Interviewer: The target is a DUF2283 domain-containing protein from Psychrobacter.

Target sequence: MTKDKNIEAVYTMTKLTELILKNEEITEGHYLAVIIPDITGGQIKSSTEDKSTQGLIIEFNAINLIKVNENTENAVDASCLTD

Starting binder: SKTYSAKVRVRVDGDKIYVEVTAYKADDDNKEEIETIEGEVEVPPSDKEKIEEFAEEFAEKVKEKLKKKFNLIGIALVVIGILFAFKLLVEILN

Predicted complex (target, then binder):
Amino acid sequence: MTKDKNIEAVYTMTKLTELILKNEEITEGHYLAVIIPDITGGQIKSSTEDKSTQGLIIEFNAINLIKVNENTENAVDASCLTD
Amino acid sequence: SKTYSAKVRVRVDGDKIYVEVTAYKADDDNKEEIETIEGEVEVPPSDKEKIEEFAEEFAEKVKEKLKKKFNLIGIALVVIGILFAFKLLVEILN
Repeated sequence: MTKDKNIEAVYTMTKLTELILKNEEITEGHYLAVIIPDITGGQIKSSTEDKSTQGLIIEFNAINLIKVNENTENAVDASCLTD
Repeated sequence: SKTYSAKVRVRVDGDKIYVEVTAYKADDDNKEEIETIEGEVEVPPSDKEKIEEFAEEFAEKVKEKLKKKFNLIGIALVVIGILFAFKLLVEILN
């Protein structure tokens, strides 16, 4: 058995949805987790030097769990999750 | 109720990319910094594959550092945030 799974393939929005459904004990319906980030782009100040260069600041404060249709791409069926 | 949030800063300076992740645990009234993790890599901004490889390596490093302090939802949020930030960075640099 290998542990060579790519972190991007393990930590997906589908995985996040599954974790939230399990934590909230939701057992029916189709859901997606949605994150709406606060994004700032442009000249970003160095934390150690008095200079700024091109970059991004992204802030995540909330995760919304949205009930969706069963045909929605990547939707998680809560009834298929095991304890 | 306690929640987790994350702030991801990335910037490019020549052939260096700097990243800083600050992870917070929030109470209703207060946002308390739990961990700050930094990384840097020397890579040409046009080398999309190497930038994405670093992003995955950095996300793994952060995941390992957060295991004792964050639950699985918080860890997933931070890891997804790092990967998303780097995907956006690559798109801006092209």

All structures and binding outcomes here are computed predictions, not measurements.

The first step is V10I+L72P. In the binder's first strand, Val10 makes a backbone hydrogen bond with target Leu56. In its second helix, Leu72 rests on target Leu19. Does the variant bind more tightly than the start?

Designer: Yes, it is predicted to, and it becomes the working design. Ile10 keeps the bond and now packs against target Leu56, as do binder Leu88 and Leu89, while binder Ile92 loses that contact. Pro72 still meets target Leu19. Better packing around Leu56 may help, though neither swap is tested alone.

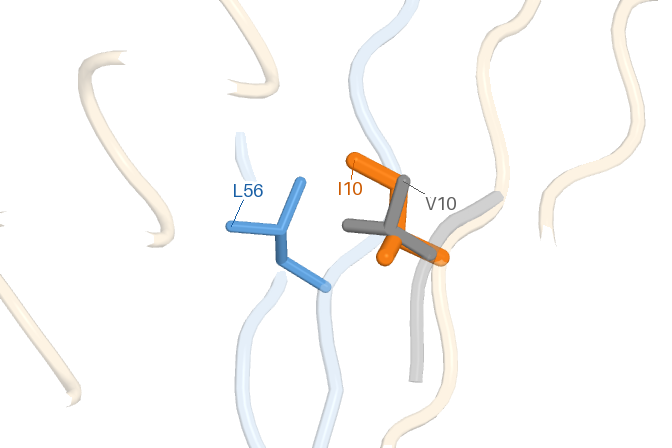
V10I beside target Leu56, with the old side chain gray, the new one orange and the target blue. Only one of the repeated predictions is pictured each time, with dashes for its possible hydrogen bonds; a bond that most other predictions lack is treated as absent in the text.

Interviewer: Next is V12I+I75L. Binder Val12 bonds through its backbone to target Thr53 and Gln54, and Ile75, in the second helix, touches target Tyr11. Is this worth synthesizing for tighter binding?

Designer: Probably not; predicted binding looks unchanged, so neither swap stays. Ile12 keeps both bonds, which need no particular side chain. Leu75 only grazes target Tyr11, apparently at little cost.

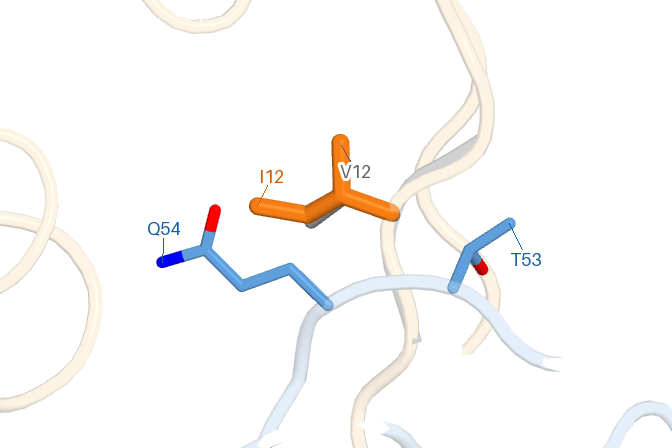
V12I beside target Thr53 and Gln54.

Interviewer: V12K+E56K changes that valine and first-helix Glu56, which hydrogen-bonds to target Asn6, touches Ile7 and lies near the like-charged Glu8. Would it raise or lower binding?

Designer: Lower it, the prediction says, so the working design stands. Lys12 keeps the backbone bonds, but Lys56 merely brushes target Val10, and binder Glu60 also leaves target Ile7. The lost contacts may outweigh any relief of charge repulsion.

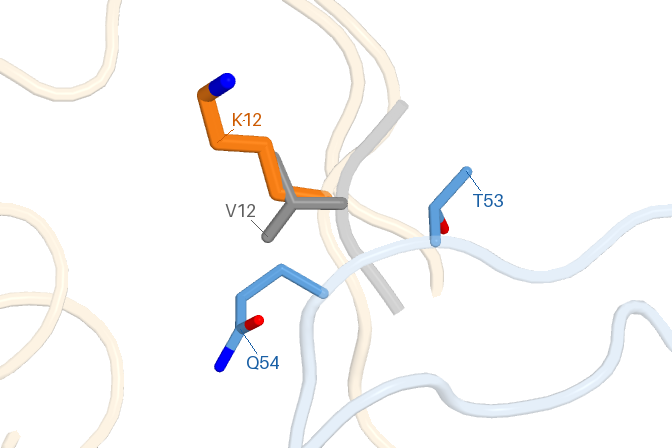
V12K beside target Thr53 and Gln54.

Interviewer: Binder Arg9, in the first strand, lies against target Ile44 and Ile57 and bonds to the backbone of Lys45. Binder Ile75 touches target Tyr11. Should I expect R9E+I75Y to boost binding?

Designer: No, expect a decline; both are dropped. Tyr75 still meets target Tyr11, but Glu9 retains only Ile57, and binder Arg11 loses target Ile44 and Ser46. A shorter, acidic side chain may support this stretch poorly.

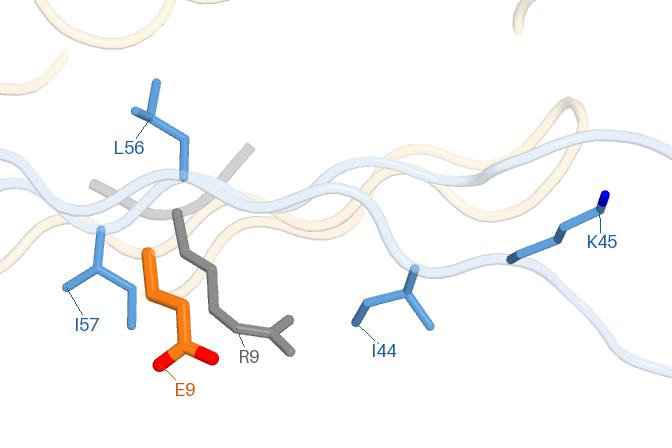
R9E with target Ile44, Lys45, Leu56 and Ile57.

Interviewer: R9K+A85S changes the same arginine and second-helix Ala85, which sits against target Ile58. Is this predicted to be the better binder?

Designer: Yes, predicted better, and both swaps carry forward. Lys9 keeps target Ile44 and Ile57 without the Lys45 bond, while Ser85 skims target Leu56, Ile58 and Phe60. Binder Val8, Leu77 and Ile92 gain hydrophobic contacts as Ile10 and Phe84 lose some. Lysine preserves a long, positive side chain, but the contacts don't clearly explain the gain.

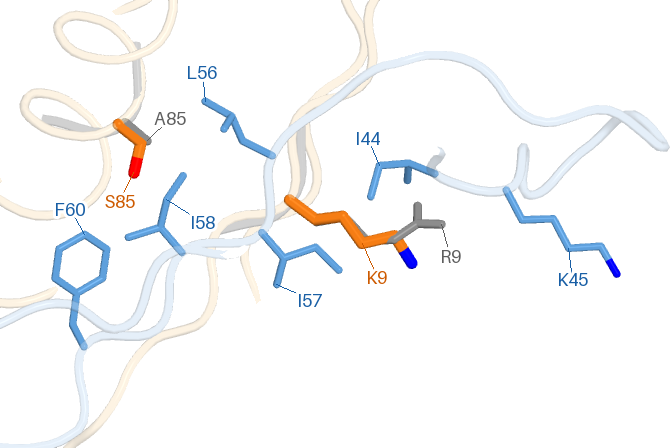
R9K+A85S with target Ile44, Lys45, Leu56, Ile57, Ile58 and Phe60.

Interviewer: In the binder's first helix, Glu56 touches target Ile7 near Glu8, and Lys63 leans on target Tyr11. Does E56H+K63V bind more tightly than the working design?

Designer: No, about as tightly in the prediction, so it isn't adopted. His56 keeps target Ile7 and hydrogen-bonds to Glu8, and Val63 keeps Tyr11. The new bond may do little more than replace bonds to water.

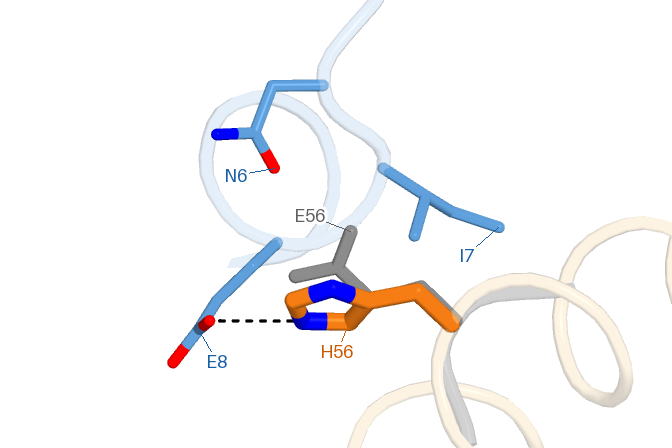
E56H with target Asn6, Ile7 and Glu8.

Interviewer: In the second helix, binder Ile73 meets target Leu19, Ile20 and Asn23, and binder Leu88 meets target Ile39 and Leu56. Is I73F+L88M worth making?

Designer: No, it is predicted to bind worse and is set aside. Phe73 adds target Leu16 and Ile63, and Met88 trades Leu56 for Ile58. However, binder Leu77 loses target Ile35, and binder Ile80 loses target Thr12. The bulkier ring may gain its contacts at its neighbours' expense.

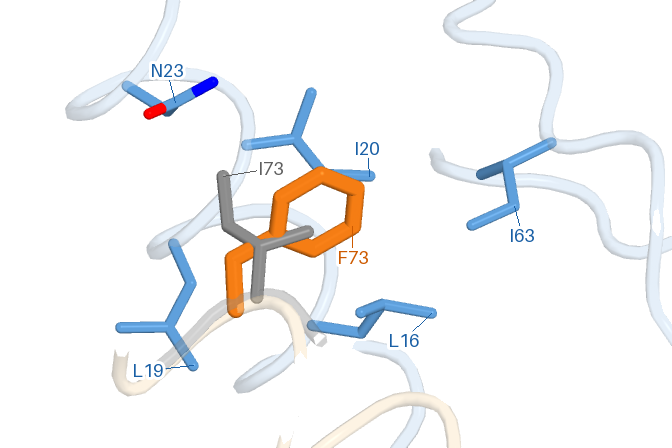
I73F among target Leu16, Leu19, Ile20, Asn23 and Ile63.

Interviewer: Binder Lys9 lies along target Ile44 and Ile57, and Ile92, late in the second helix, touches target Leu56. Would K9W+I92W raise or lower binding?

Designer: It is expected to lower it, so neither stays. Trp9 keeps both isoleucines, and Trp92 spreads over target Gly41, Gly42, Gln54 and Leu56. Yet binder Arg11 loses packing, and Val12 loses its backbone bond to target Thr53. The large rings may crowd the paired strands.

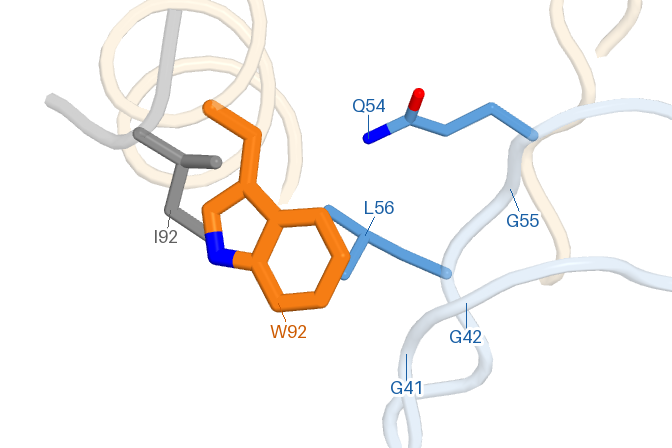
I92W with target Gly41, Gly42, Gln54, Gly55 and Leu56.

Interviewer: First-strand Asp13 forms a salt bridge with target Lys51, touches Thr53 and sits near Glu49. Binder Lys63 contacts target Tyr11. Should I expect a boost from D13L+K63A?

Designer: No, expect weaker binding; the working design stays. Leu13 cannot form the salt bridge, Ala63 no longer reaches target Tyr11, and binder Arg11 and Val12 lose contacts with target Thr53. Either the missing charge pair or the shortened side chain could be responsible.

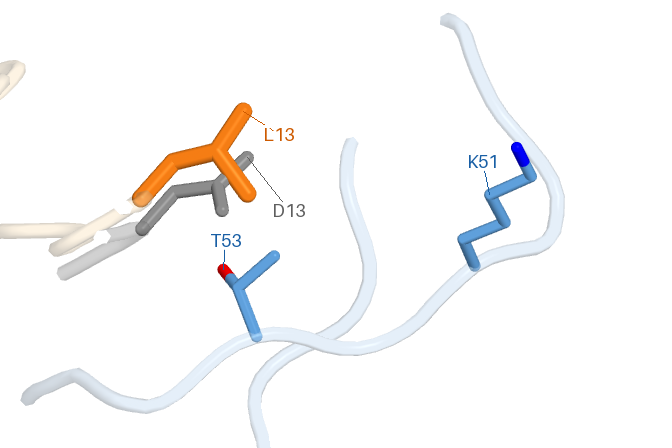
D13L beside target Lys51 and Thr53.

Interviewer: On the second helix, binder Leu77 nestles against target Ile35, Phe60 and Ile63, and binder Phe84 against target Pro37, Ile39 and Phe60. Is L77N+F84I predicted to be the better binder?

Designer: No, predicted far worse, and it is discarded. Asn77 retains only target Ile63, and Ile84 only Phe60. Contacts with target Ile7 also fall away. A polar amide and a smaller side chain probably leave this hydrophobic surface poorly covered.

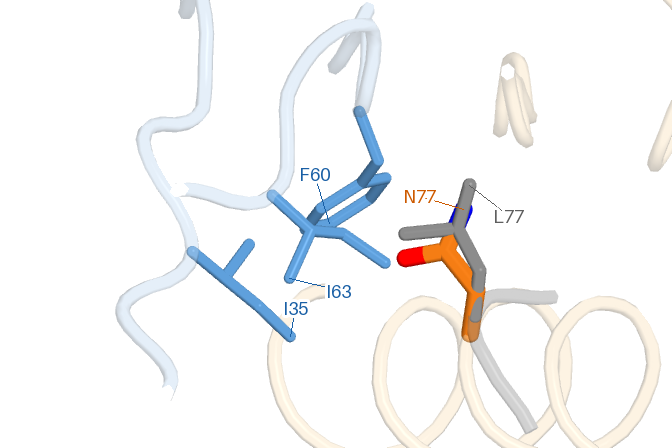
L77N with target Ile35, Phe60 and Ile63.

Interviewer: Neither Lys25, in the binder's second strand, nor Phe86, in its second helix, touches the target consistently. Does K25E+F86L bind more tightly?

Designer: Yes, it is modelled as tighter and becomes the working design. Neither new residue makes a lasting target contact, though binder Phe84 regains target Ile58. An effect through the binder's own fold or charge is possible, but the contacts don't settle it.

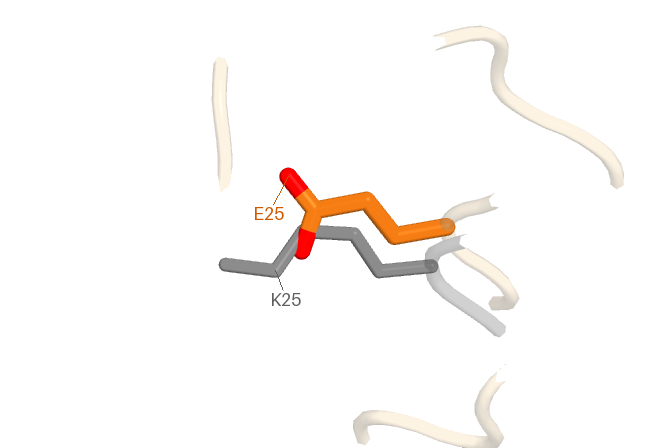
K25E, with no target residue near enough to draw.

Interviewer: Binder Ile10 pairs its backbone with target Leu56, and binder Ser85 now rests on target Ile58. Is I10H+S85V worth synthesizing?

Designer: No, predicted binding is far worse, so both are dropped. His10 keeps the bond and packs against target Leu56, while Val85 touches Ile58 and Phe60. Elsewhere, some packing on target Thr53 and Ile7 disappears. Burying a polar histidine may be costly, or branched valine may crowd a spot that accommodates alanine and serine.

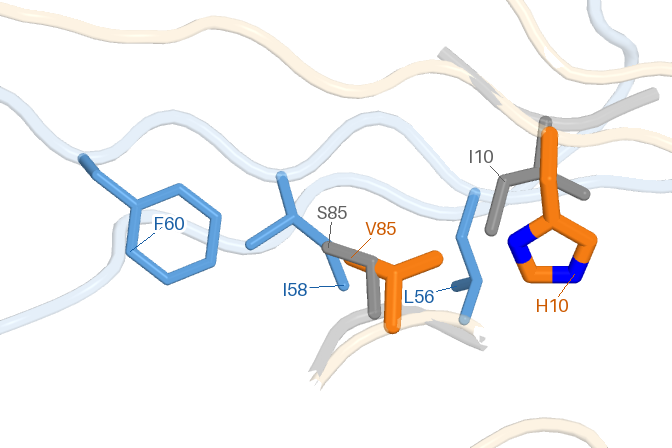
I10H+S85V with target Leu56, Ile58 and Phe60.

Interviewer: First-strand Tyr4 just grazes target Phe60 and Asn61, while second-helix Val79 contacts target Ile7 and Tyr11. Would Y4R+V79P raise or lower binding?

Designer: Lower it sharply, by prediction, so it isn't kept. Arg4 is as peripheral as the tyrosine. Pro79 holds only target Tyr11, and other binder residues lose contacts with target Ile7, Ile35 and Phe60. Proline lacks a backbone hydrogen-bond donor and may distort the helix here, whereas Pro72 sits near its start, where that matters less.

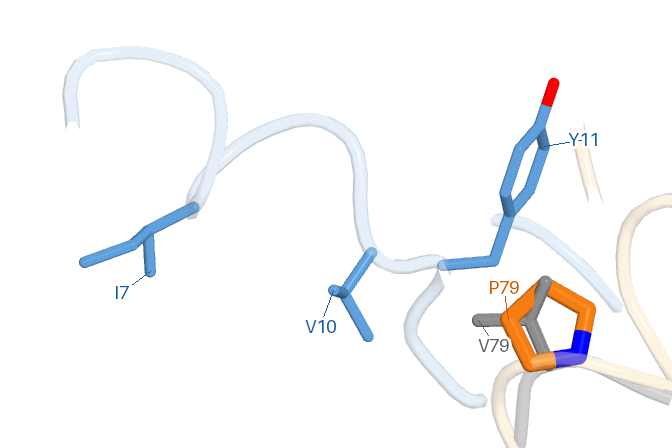
V79P with target Ile7, Val10 and Tyr11.

Interviewer: Binder Glu56 touches target Ile7 near Glu8, and second-helix Lys87 forms a salt bridge with that Glu8. Should I expect E56K+K87P to boost binding?

Designer: No, expect a large decline; neither carries forward. Lys56 hardly reaches target Glu8, Pro87 loses the bridge, and the first helix gives up its packing on target Ile7. The proline may also bend the second helix, though the two swaps' effects can't be separated.

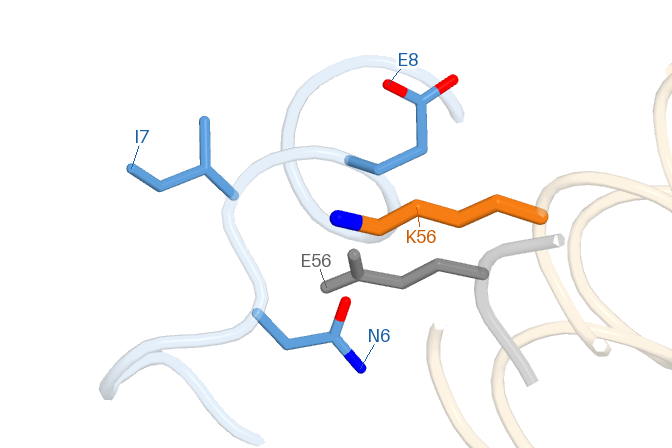
E56K with target Asn6, Ile7 and Glu8.

Interviewer: In the binder's first helix, Glu53 has no regular target partner, while Lys63 touches target Ile7 and Tyr11. Is E53K+K63I predicted to be better?

Designer: No, predicted comparable, so the working design stands. Lys53 also lacks a partner, and Ile63 keeps target Tyr11. Binder Glu56 picks up target Asn6 while several contacts with Ile7 vanish, which suggests that losing Ile7 packing need not be costly by itself.

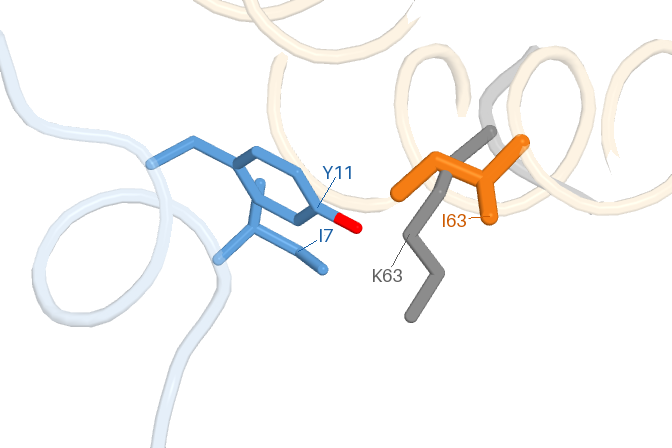
K63I beside target Ile7 and Tyr11.

Interviewer: First-strand Val8 pairs its backbone with target Ile58, and second-helix Ile80 sits among target Tyr11, Thr12, Met13 and Leu16. Does V8D+I80R bind more tightly?

Designer: No, less tightly in the prediction, and it is dropped. Asp8 keeps the pairing and touches target Phe60. Arg80 bonds to the backbone of target Tyr11 and meets Met13 and Ile35, but loses Thr12 and Leu16. Placing charges in these largely hydrophobic surroundings probably costs more than the new bond returns.

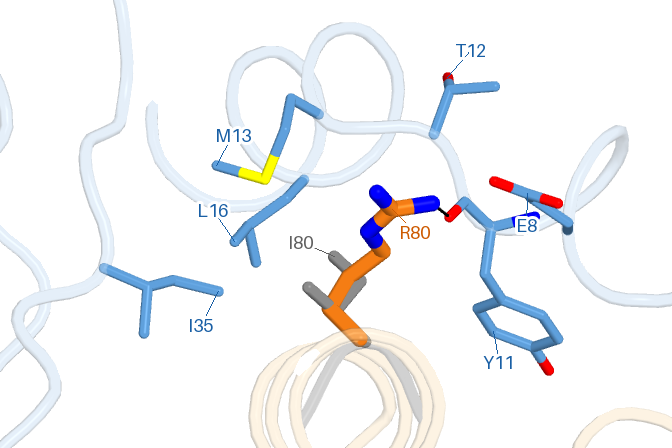
I80R with target Glu8, Tyr11, Thr12, Met13, Leu16 and Ile35.

Interviewer: Which design is best overall?

Designer: The one carrying R9K+V10I+K25E+L72P+A85S+F86L. It is predicted to bind far better than the start, with a confidently modelled interface.

Final sequence: SKTYSAKVKIRVDGDKIYVEVTAYEADDDNKEEIETIEGEVEVPPSDKEKIEEFAEEFAEKVKEKLKKKFNPIGIALVVIGILFSLKLLVEILN

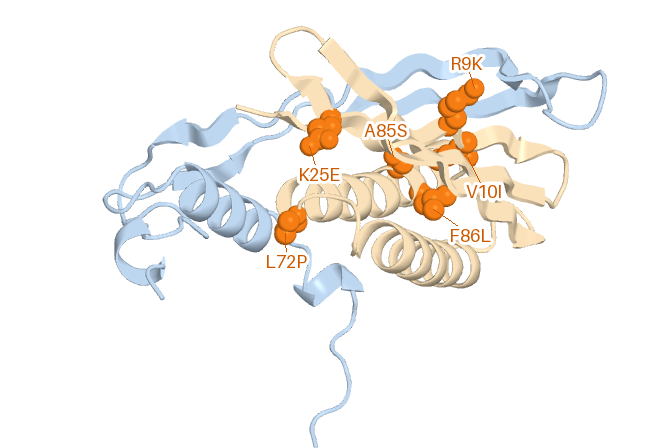
The whole final complex, with the target pale blue, the binder pale orange and side chains that differ from the start as orange spheres.

Interviewer: What does this target want from a binder?

Designer: The predictions favor a strand whose positions 6, 8, 10 and 12 pair by backbone with target Phe60, Ile58, Leu56 and Gln54, carrying alanine at 6 and valine or isoleucine at the others. Between and beside them, they favor binder Lys9 over target Ile57, Arg11 bonding to target Ser46 and Thr53, and Asp13 opposite target Lys51.

They also favor a helix with a hydrophobic face. Binder Ile73, Leu77, Ile80 and Phe84 cover the target's nonpolar surface around Leu16, Leu19, Ile35 and Phe60, while binder Leu88, Leu89 and Ile92 gather on target Leu56. Position 85 stays small, and Lys87 pairs with target Glu8. In the first helix, position 63 seems to accept various side chains that reach target Tyr11.

Because the swaps come in pairs, single-residue lessons remain inferences. Still, the predictions argue against prolines well inside the second helix, polar or charged residues at binder positions 8, 10, 77 and 80, lysine at 56, and large rings at 9, 73 and 92, even when those rings touch more of the target.